# A nanobody against a Eubacteriales glyoxalase

The nanobody covers a patch of β-strands on a glyoxalase from Eubacteriales, along with a glycine-proline turn and a neighboring helix. All structures and binding outcomes here are computed, not measured.

Target sequence: MINKIAKVTIYVNNQDEAKKFWTEKLNFVTKIDATEGPLRWIEIAPKESEWVTIVLYDKNLMKAQYPDANTDYKTVILSTEYLDNAYIEMKAKGVEVTDIVTMPYARLFTFKDQDNNEYLLREDKF

Starting nanobody: QVQLVESGGGLVQAGGSLRLSCAASGFIFGAIMMAWYRQAPGKEREWVAAIIGPGGVTKYADSVKGRFTISRDNAKNTVYLQMNSLKPEDTAVYYCYVWLREKYWGQGTQVTVSA

Co-folded model of the target and the binder:
């Protein structure tokens, strides 16, 4: 039936600002940044080999035709092998982060992107 | 691979209408973008109309806004361009374009609008 999740769309206010956040602050790579006609299409991922990509989609493009469309951010959970290193680096780069929470089954913190969307970053072993 | 074949072009008087069709040899509904471009003699190919895959948003070049309508028929794997209130300036070869993983172009169909 379904074999893979392919893409996750994040609607953003400004594609340049979003691309800078994910690539410069979070070290994501750009897999696609191409313009065709009225569309600038951006796909990013933690590394080039990742199958699943995040699409940074211009919110204004959708809302211009469909003002009532739900472009609200949905929660995305991200993983890192080295949570403390990520925390230190992101904080040093000016990313808004919460304190690390340690639970019996998880270690995590949250951070905000350029549009104040909140993400959960969890420590996982790969 | 996807092949795109345009049809529906021809000669029409100013103020008239034409409907272009673009038949795809494969599934196109997952495309990033489906579009029509045109190229007038001695000019560069220019974008005319698009359906953007996520959300099905339609966009139009200013020169055709209000006169042209892009649509698709999922069951037929076909993209359409309805062209109304045609002007001599719309005379061009019209190309179908689909961006999946790769970018695909049709061979083009001639539209000629006479005064």
């Amino acid at each position: 039936m379904i074999n893979k999740i392919a893409k996750v769309t994040i609607y953003v206010n400004n594609q340049d600002e979003a691309k800078k956040f994910w690539t410069e602050k979070l070290n994501f790579v750009t897999k696609i940044d191409a313009t065709e006609g009225p569309l600038r299409w951006i796909e990013i991922a933690p590394k080039e080999s990742e199958w699943v990509t995040i699409v940074l989609y211009d919110k204004n493009l959708m809302k211009a035709q469909y003002p009532d469309a739900n472009t609200d951010y949905k929660t995305v959970i991200l993983s890192t092998e080295y949570l403390d290193n990520a925390y230190i680096e992101m904080k040093a780069k000016g990313v808004e982060v919460t304190d690390i929470v340690t639970m019996p089954y998880a270690r995590l913190f949250t951070f905000k992107d350029q549009d104040n969307n909140e993400y959960l970053l969890r420590e996982d072993k790969f | 691979q996807v092949q795109l074949v345009e049809s529906g072009g021809g000669l029409v008087q100013a103020g008239g209408s034409l409907r272009l069709s673009c038949a795809a040899s494969g599934f196109i509904f997952g495309a990033i973008m489906m579009a029509w471009y045109r190229q007038a003699p001695g000019k560069e190919r220019e974008w005319v109309a698009a359906i953007i895959g996520p959300g099905g948003v339609t966009k139009y070049a200013d020169s055709v806004k209000g006169r042209f309508t892009i649509s698709r028929d999922n069951a037929k794997n076909t993209v359409y361009l309805q062209m109304n209130s045609l002007k001599p300036e719309d005379t061009a070869v019209y190309y179908c374009y689909v961006w999946l993983r790769e970018k695909y172009w049709g061979q083009g169909t001639q539209v000629t609008v006479s005064a």

Numbering is sequential along each chain, not by an antibody scheme. At the start, the binder's CDR2 lies across target P38, L39, W41 and Y57 and reaches the helix at L61, M62 and Q65. Binder M33, Y37, Y97, W99 and K103 surround target E36. Every swap is made in the binder, starting from the current lead.

## CDR2 and CDR1 against the strands

Round 1 tries P54I in CDR2, where proline rests on target W41 and Y57 and makes a backbone hydrogen bond to Y57. Predicted binding is improved, and the variant becomes the current lead. Isoleucine keeps those contacts and adds target T9, probably because its branched hydrophobic side chain reaches farther across the strands.

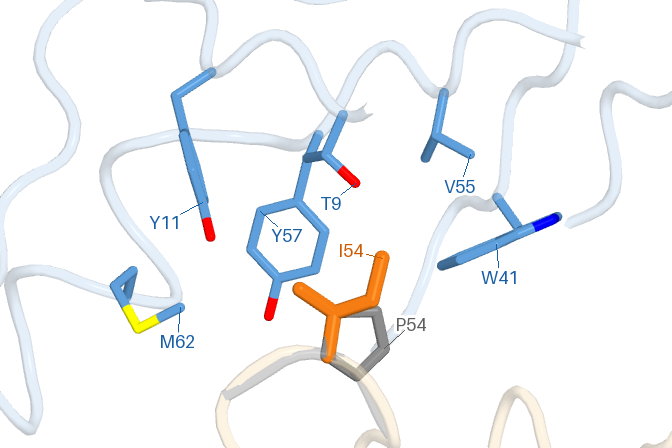
P54I beside target T9, Y11, W41 and Y57, with the old side chain gray, the new one orange and target residues blue. Throughout, dashed lines are the polar contacts of just the one model drawn; only those that persist from model to model count as bonds in the text.

Round 2 pairs I32K in CDR1 with T58I in CDR2. Binder I32 touches target W41, while T58 hydrogen-bonds to target Q65. The pair comes out ahead in the prediction and is carried forward. K32 still lies against W41, but I58 loses the hydrogen bonds and only grazes Q65. Binder M33 and I52 gain contact with target P38, and Y37 packs against target E36, while V57 leaves target Y66. Closer packing around the turn may explain the gain, which cannot be assigned to either swap.

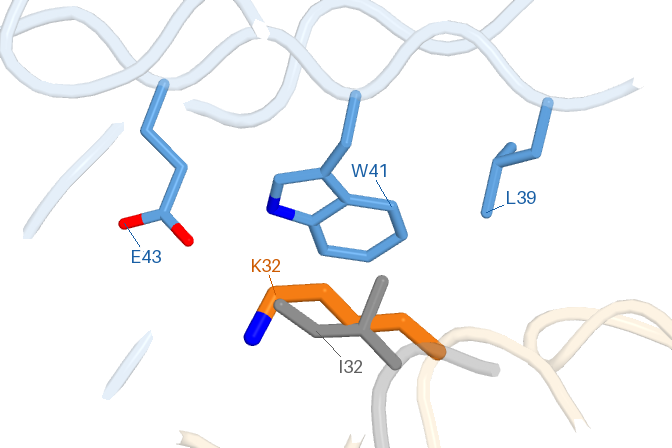
I32K with target L39, W41 and E43.

Round 3 makes I52M, replacing an isoleucine nestled among target P38, L39 and L61. Predicted affinity falls sharply, and the current lead stays. The variant cannot be placed reliably on the target. Both residues are hydrophobic, so shape may be what matters in this arrangement of the loop.

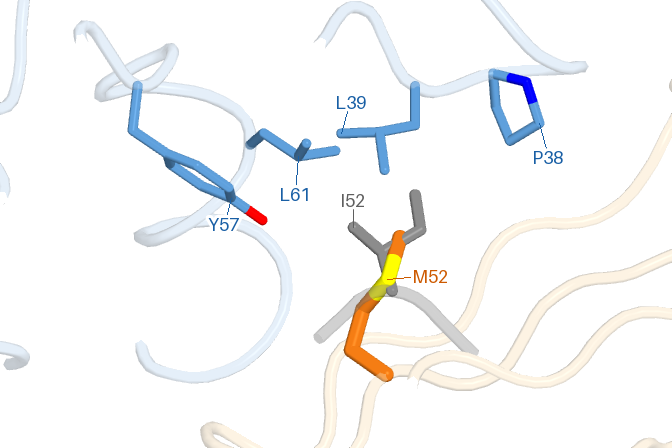
I52M overlaid on the earlier pose, near target P38, L39, Y57 and L61.

Round 4 combines K32I, I54K, G55N and I58L. In the current lead, K32 touches target W41, and I54 spans target T9, Y11, W41, Y57 and M62. G55 makes a backbone hydrogen bond to target Y66, and I58 brushes target Q65. The calculation strongly disfavors the set, which is dropped. No dependable binding mode emerges. A charge in the largely hydrophobic site of I54 is one plausible cause.

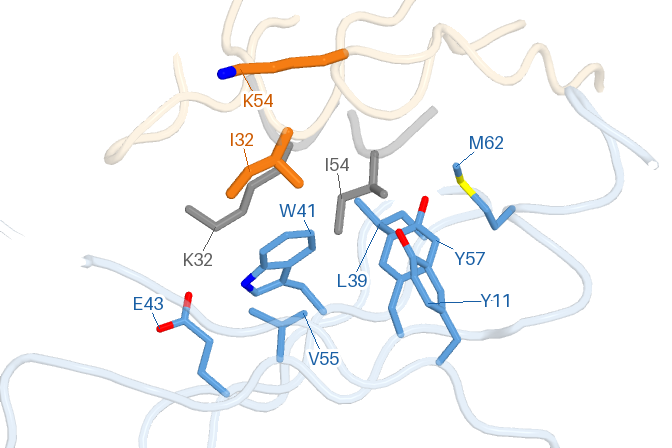
I54K and K32I overlaid on the earlier pose, with target Y11, W41, E43 and Y57.

Round 5 introduces A50G, I52L, I54T and V57T. Binder A50 and I52 share target P38, I54 covers the strands, and V57 leans on target L61, M62 and Q65. This is a far poorer predicted binder and is discarded. Its position on the target is uncertain, perhaps because several nonpolar contacts are trimmed or made polar at once.

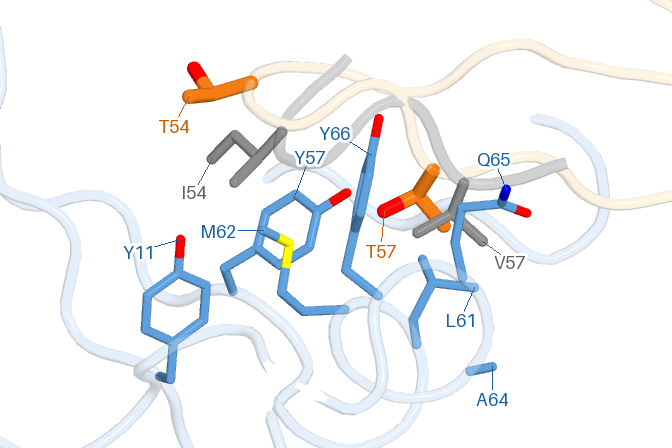
I54T and V57T with target Y11, Y57, L61, M62 and Q65.

Round 6 tests G53T at a glycine with no consistent target contact. Predicted binding is reduced, so glycine stays. Threonine finds no lasting partner either. Binder K103 gains packing against target E36, but Y37 loses it, and I52 and I54 lose target P38 and M62, respectively. The added side chain may act indirectly by reshaping CDR2.

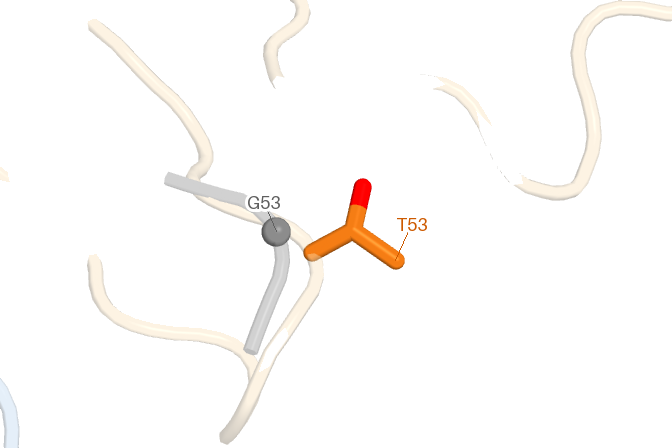
G53T, with no target residue close enough to draw.

## Between the turn and the helix

Round 7 joins I52M, at the contact with target P38, L39 and L61, to G56P, at a glycine that skims target Q65. The pair comes out far behind in the prediction and is not kept. There is no trustworthy pose to inspect, but proline evidently does not compensate for methionine here.

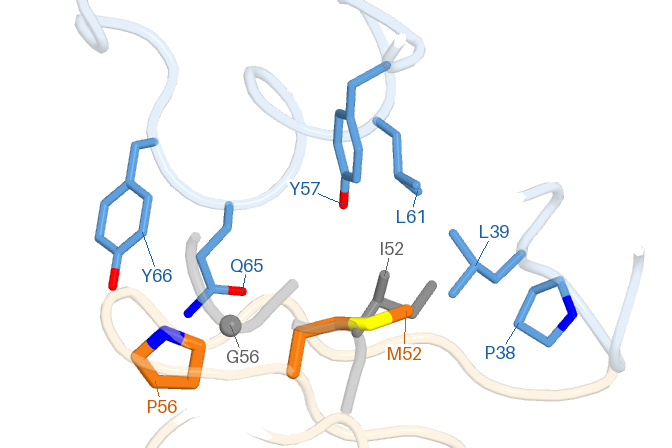
I52M and G56P overlaid on the earlier pose, near target P38, L39, Q65 and Y66.

Round 8 couples I52M with I58T, changing the same contact at the turn and a residue only just in reach of target Q65. Predicted affinity drops steeply, leaving the current lead in place. Threonine hydrogen-bonds to Q65 in the starting design, but this complex is too uncertain to show whether those bonds return.

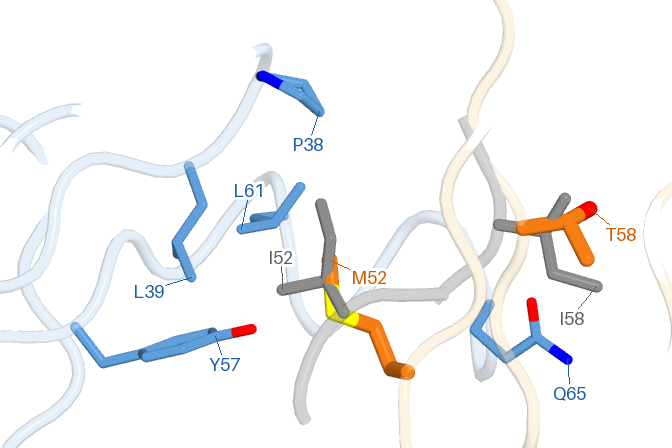
I52M and I58T overlaid on the earlier pose, with target P38, L39, L61 and Q65.

Round 9 makes A50L, enlarging the methyl group that meets target P38. The swap is heavily disfavored by the calculation, and alanine stays. No reliable placement results, possibly because leucine crowds the turn.

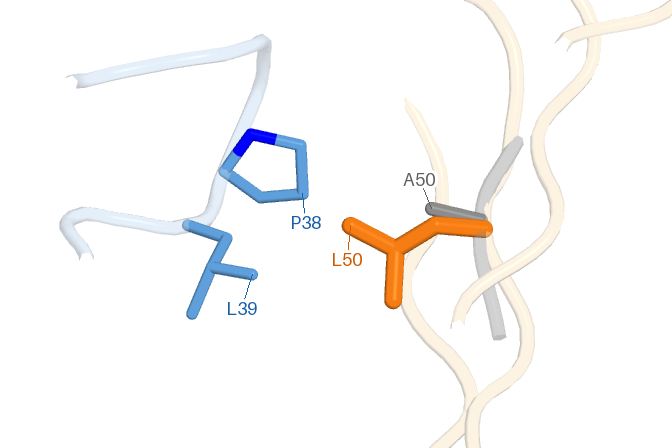
A50L overlaid on the earlier pose, beside target P38 and L39.

Round 10 brings together K32V, M33Y, I52W and I54V. Binder K32 and I54 both touch target W41, M33 lies on target E36, P38 and L39, and I52 shares the last two. Predicted binding is greatly reduced, and none of the swaps is retained. The pose is unresolved. Two large aromatic side chains may overfill the space by the turn, though the valines could also contribute.

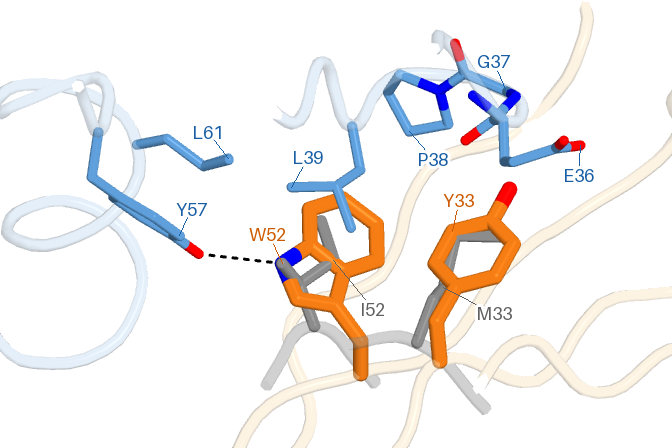
I52W and M33Y with target E36, P38, L39 and L61.

Round 11 tries G55N and V57W, at the backbone hydrogen bond to target Y66 and the valine lying on the helix. The result is a much poorer predicted binder and is set aside. Without a credible pose, the cause is open: tryptophan may be too bulky, or the loop may need glycine's flexibility.

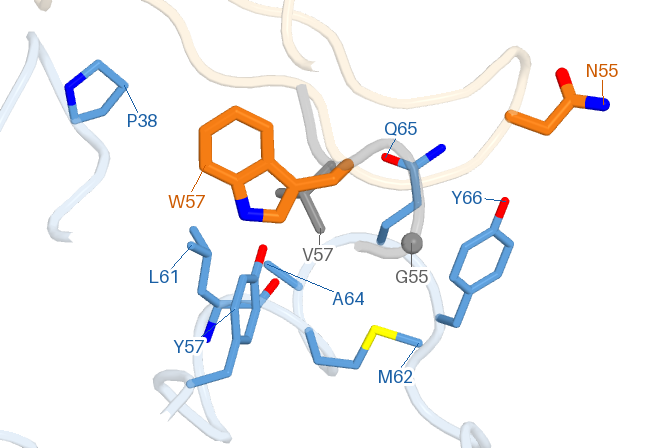
V57W and G55N overlaid on the earlier pose, near target L61, M62, Q65 and Y66.

Round 12 isolates G56P, at the glancing contact with target Q65. Predicted affinity falls a long way, so the current lead holds. The nanobody finds no well-defined position. Proline restricts the backbone, which may conflict with the shape CDR2 takes in this design.

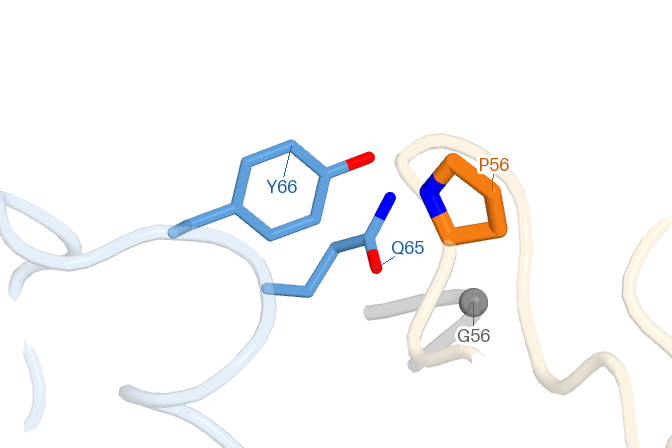
G56P overlaid on the earlier pose, beside target Q65 and Y66.

## Target E36 and the surrounding binder loops

Round 13 makes Y97L in CDR3, where tyrosine presses against target E36. The variant lands far behind in the prediction and is not adopted. Leucine still touches E36, but the nanobody shifts. Binder M33 trades target P38 for A34 and T35, and Y37 loses a hydrogen bond to the backbone of target G37. Binder K32 leaves target W41 and approaches the like-charged K7. These costs seem to outweigh the new packing.

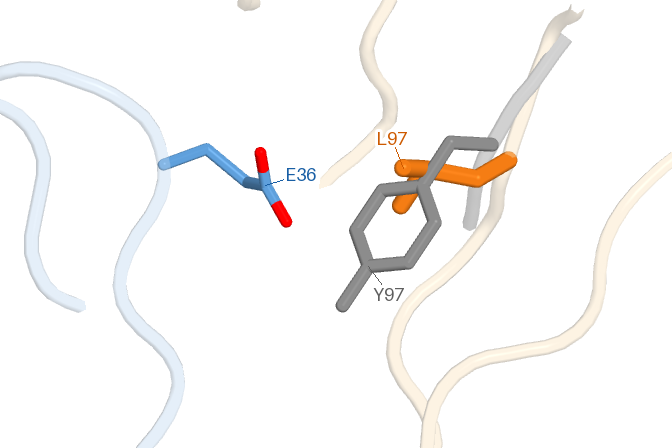
Y97L beside target E36, with the old binder overlaid on the new pose.

Round 14 pairs G55N with V57T. The glycine's backbone bonds to target Y66, and the valine contacts target L61, M62 and Q65. Predicted binding is severely reduced, and the pair is dropped. No pose is reliable. Threonine is about the size of valine, so bulk cannot explain both this and round 11. The shared G55N is a suspect, but it is not tested alone.

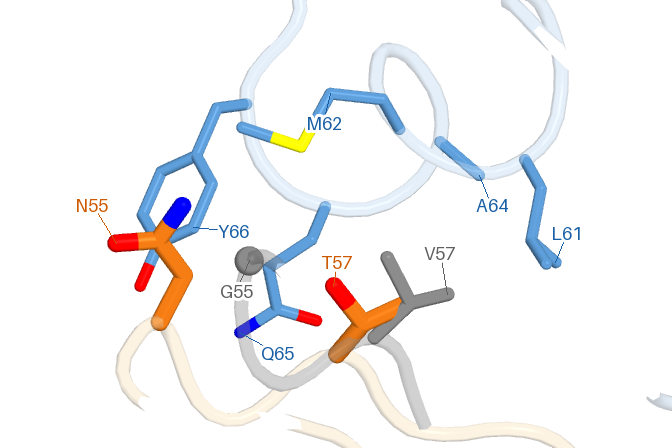
V57T and G55N overlaid on the earlier pose, with target L61, M62, Q65 and Y66.

Round 15 combines I52M, G56P, I58T and Y97L. Binder I52 sits on target P38, L39 and L61, G56 and I58 lightly touch target Q65, and Y97 meets target E36. Predicted affinity rises, and this becomes the current lead.

The nanobody shifts, with the same gains and losses around binder K32, M33 and Y37 as in round 13. Now M52 extends over target L39, R40, W41 and Y57, P56 makes a backbone hydrogen bond to target Y66, and T58 again hydrogen-bonds to target Q65. Yet I52M, G56P and Y97L are each strongly disfavored alone. A reasonable inference is that L97 encourages a different pose, which the altered CDR2 fits, so that each change needs the others' context.

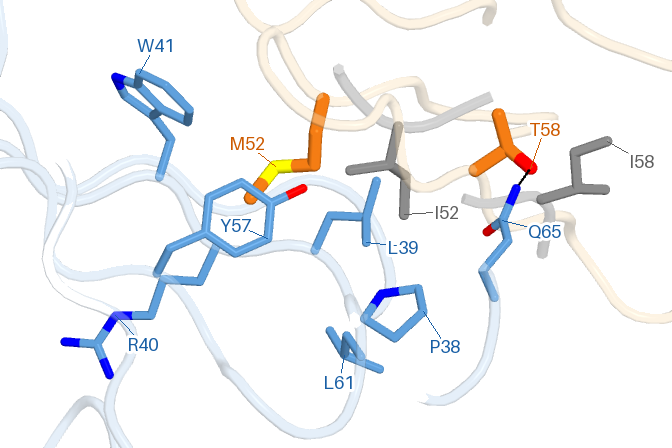
I52M and I58T with target L39, R40, W41, Y57 and Q65.

Round 16 tries M33H and G53L. Binder M33 now lies along target A34, T35, E36, L39 and W41, while G53 hardly reaches W41. The calculation disfavors the pair, and the current lead stands. H33 adds hydrogen bonds to the backbone of target A34 and L39, and L53 rests on target W41. Binder K32 gains a salt bridge to target E43, while R101 loses one to target E48. These mostly added contacts do not explain the decline. Burying a polar histidine or straining the loop may carry a cost.

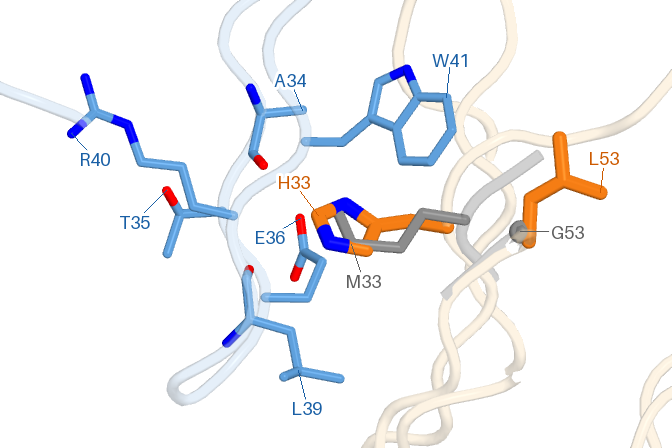
M33H and G53L with target A34, E36, L39 and W41.

## The interface as a whole

The best design comes from round 15 and differs from the start by I32K, I52M, P54I, G56P and Y97L. It is a far better predicted binder than the starting nanobody, with moderate confidence in its modelled interface.

Final nanobody: QVQLVESGGGLVQAGGSLRLSCAASGFIFGAKMMAWYRQAPGKEREWVAAIMGIGPVTKYADSVKGRFTISRDNAKNTVYLQMNSLKPEDTAVYYCLVWLREKYWGQGTQVTVSA

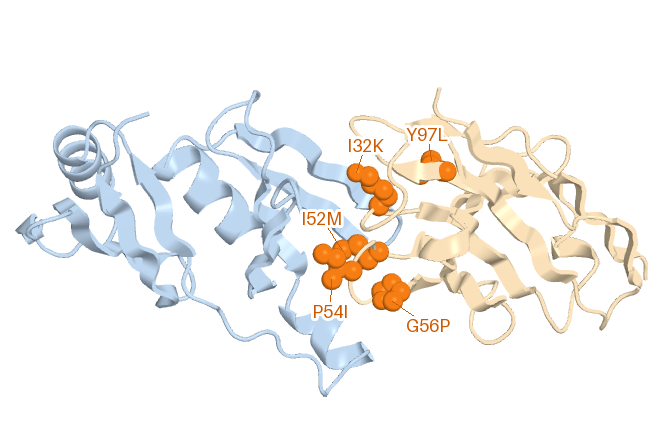
The whole final complex, with the target pale blue, the binder pale orange and side chains that differ from the start as orange spheres.

The predictions favor a binder that lays medium-sized hydrophobic side chains across the strands and helix: M52 and I54 on target W41 and Y57, and V57 on target L61 and M62. Hydrogen bonds secure the edge, from T58 to target Q65 and from the P56 backbone to target Y66. Target E36 is enclosed by binder M33, W47, A50 and L97, with hydrogen bonds from Y37 and W99.

They also favor keeping binder A50 small and G53 as glycine. Combinations with asparagine at binder position 55, polar residues at 54 or 57, or large aromatics at 33, 52 or 57 are strongly disfavored, although those swaps are not isolated. Binder M52, P56 and L97 are favored as a set, together with T58, and the predictions argue against introducing any of those three alone.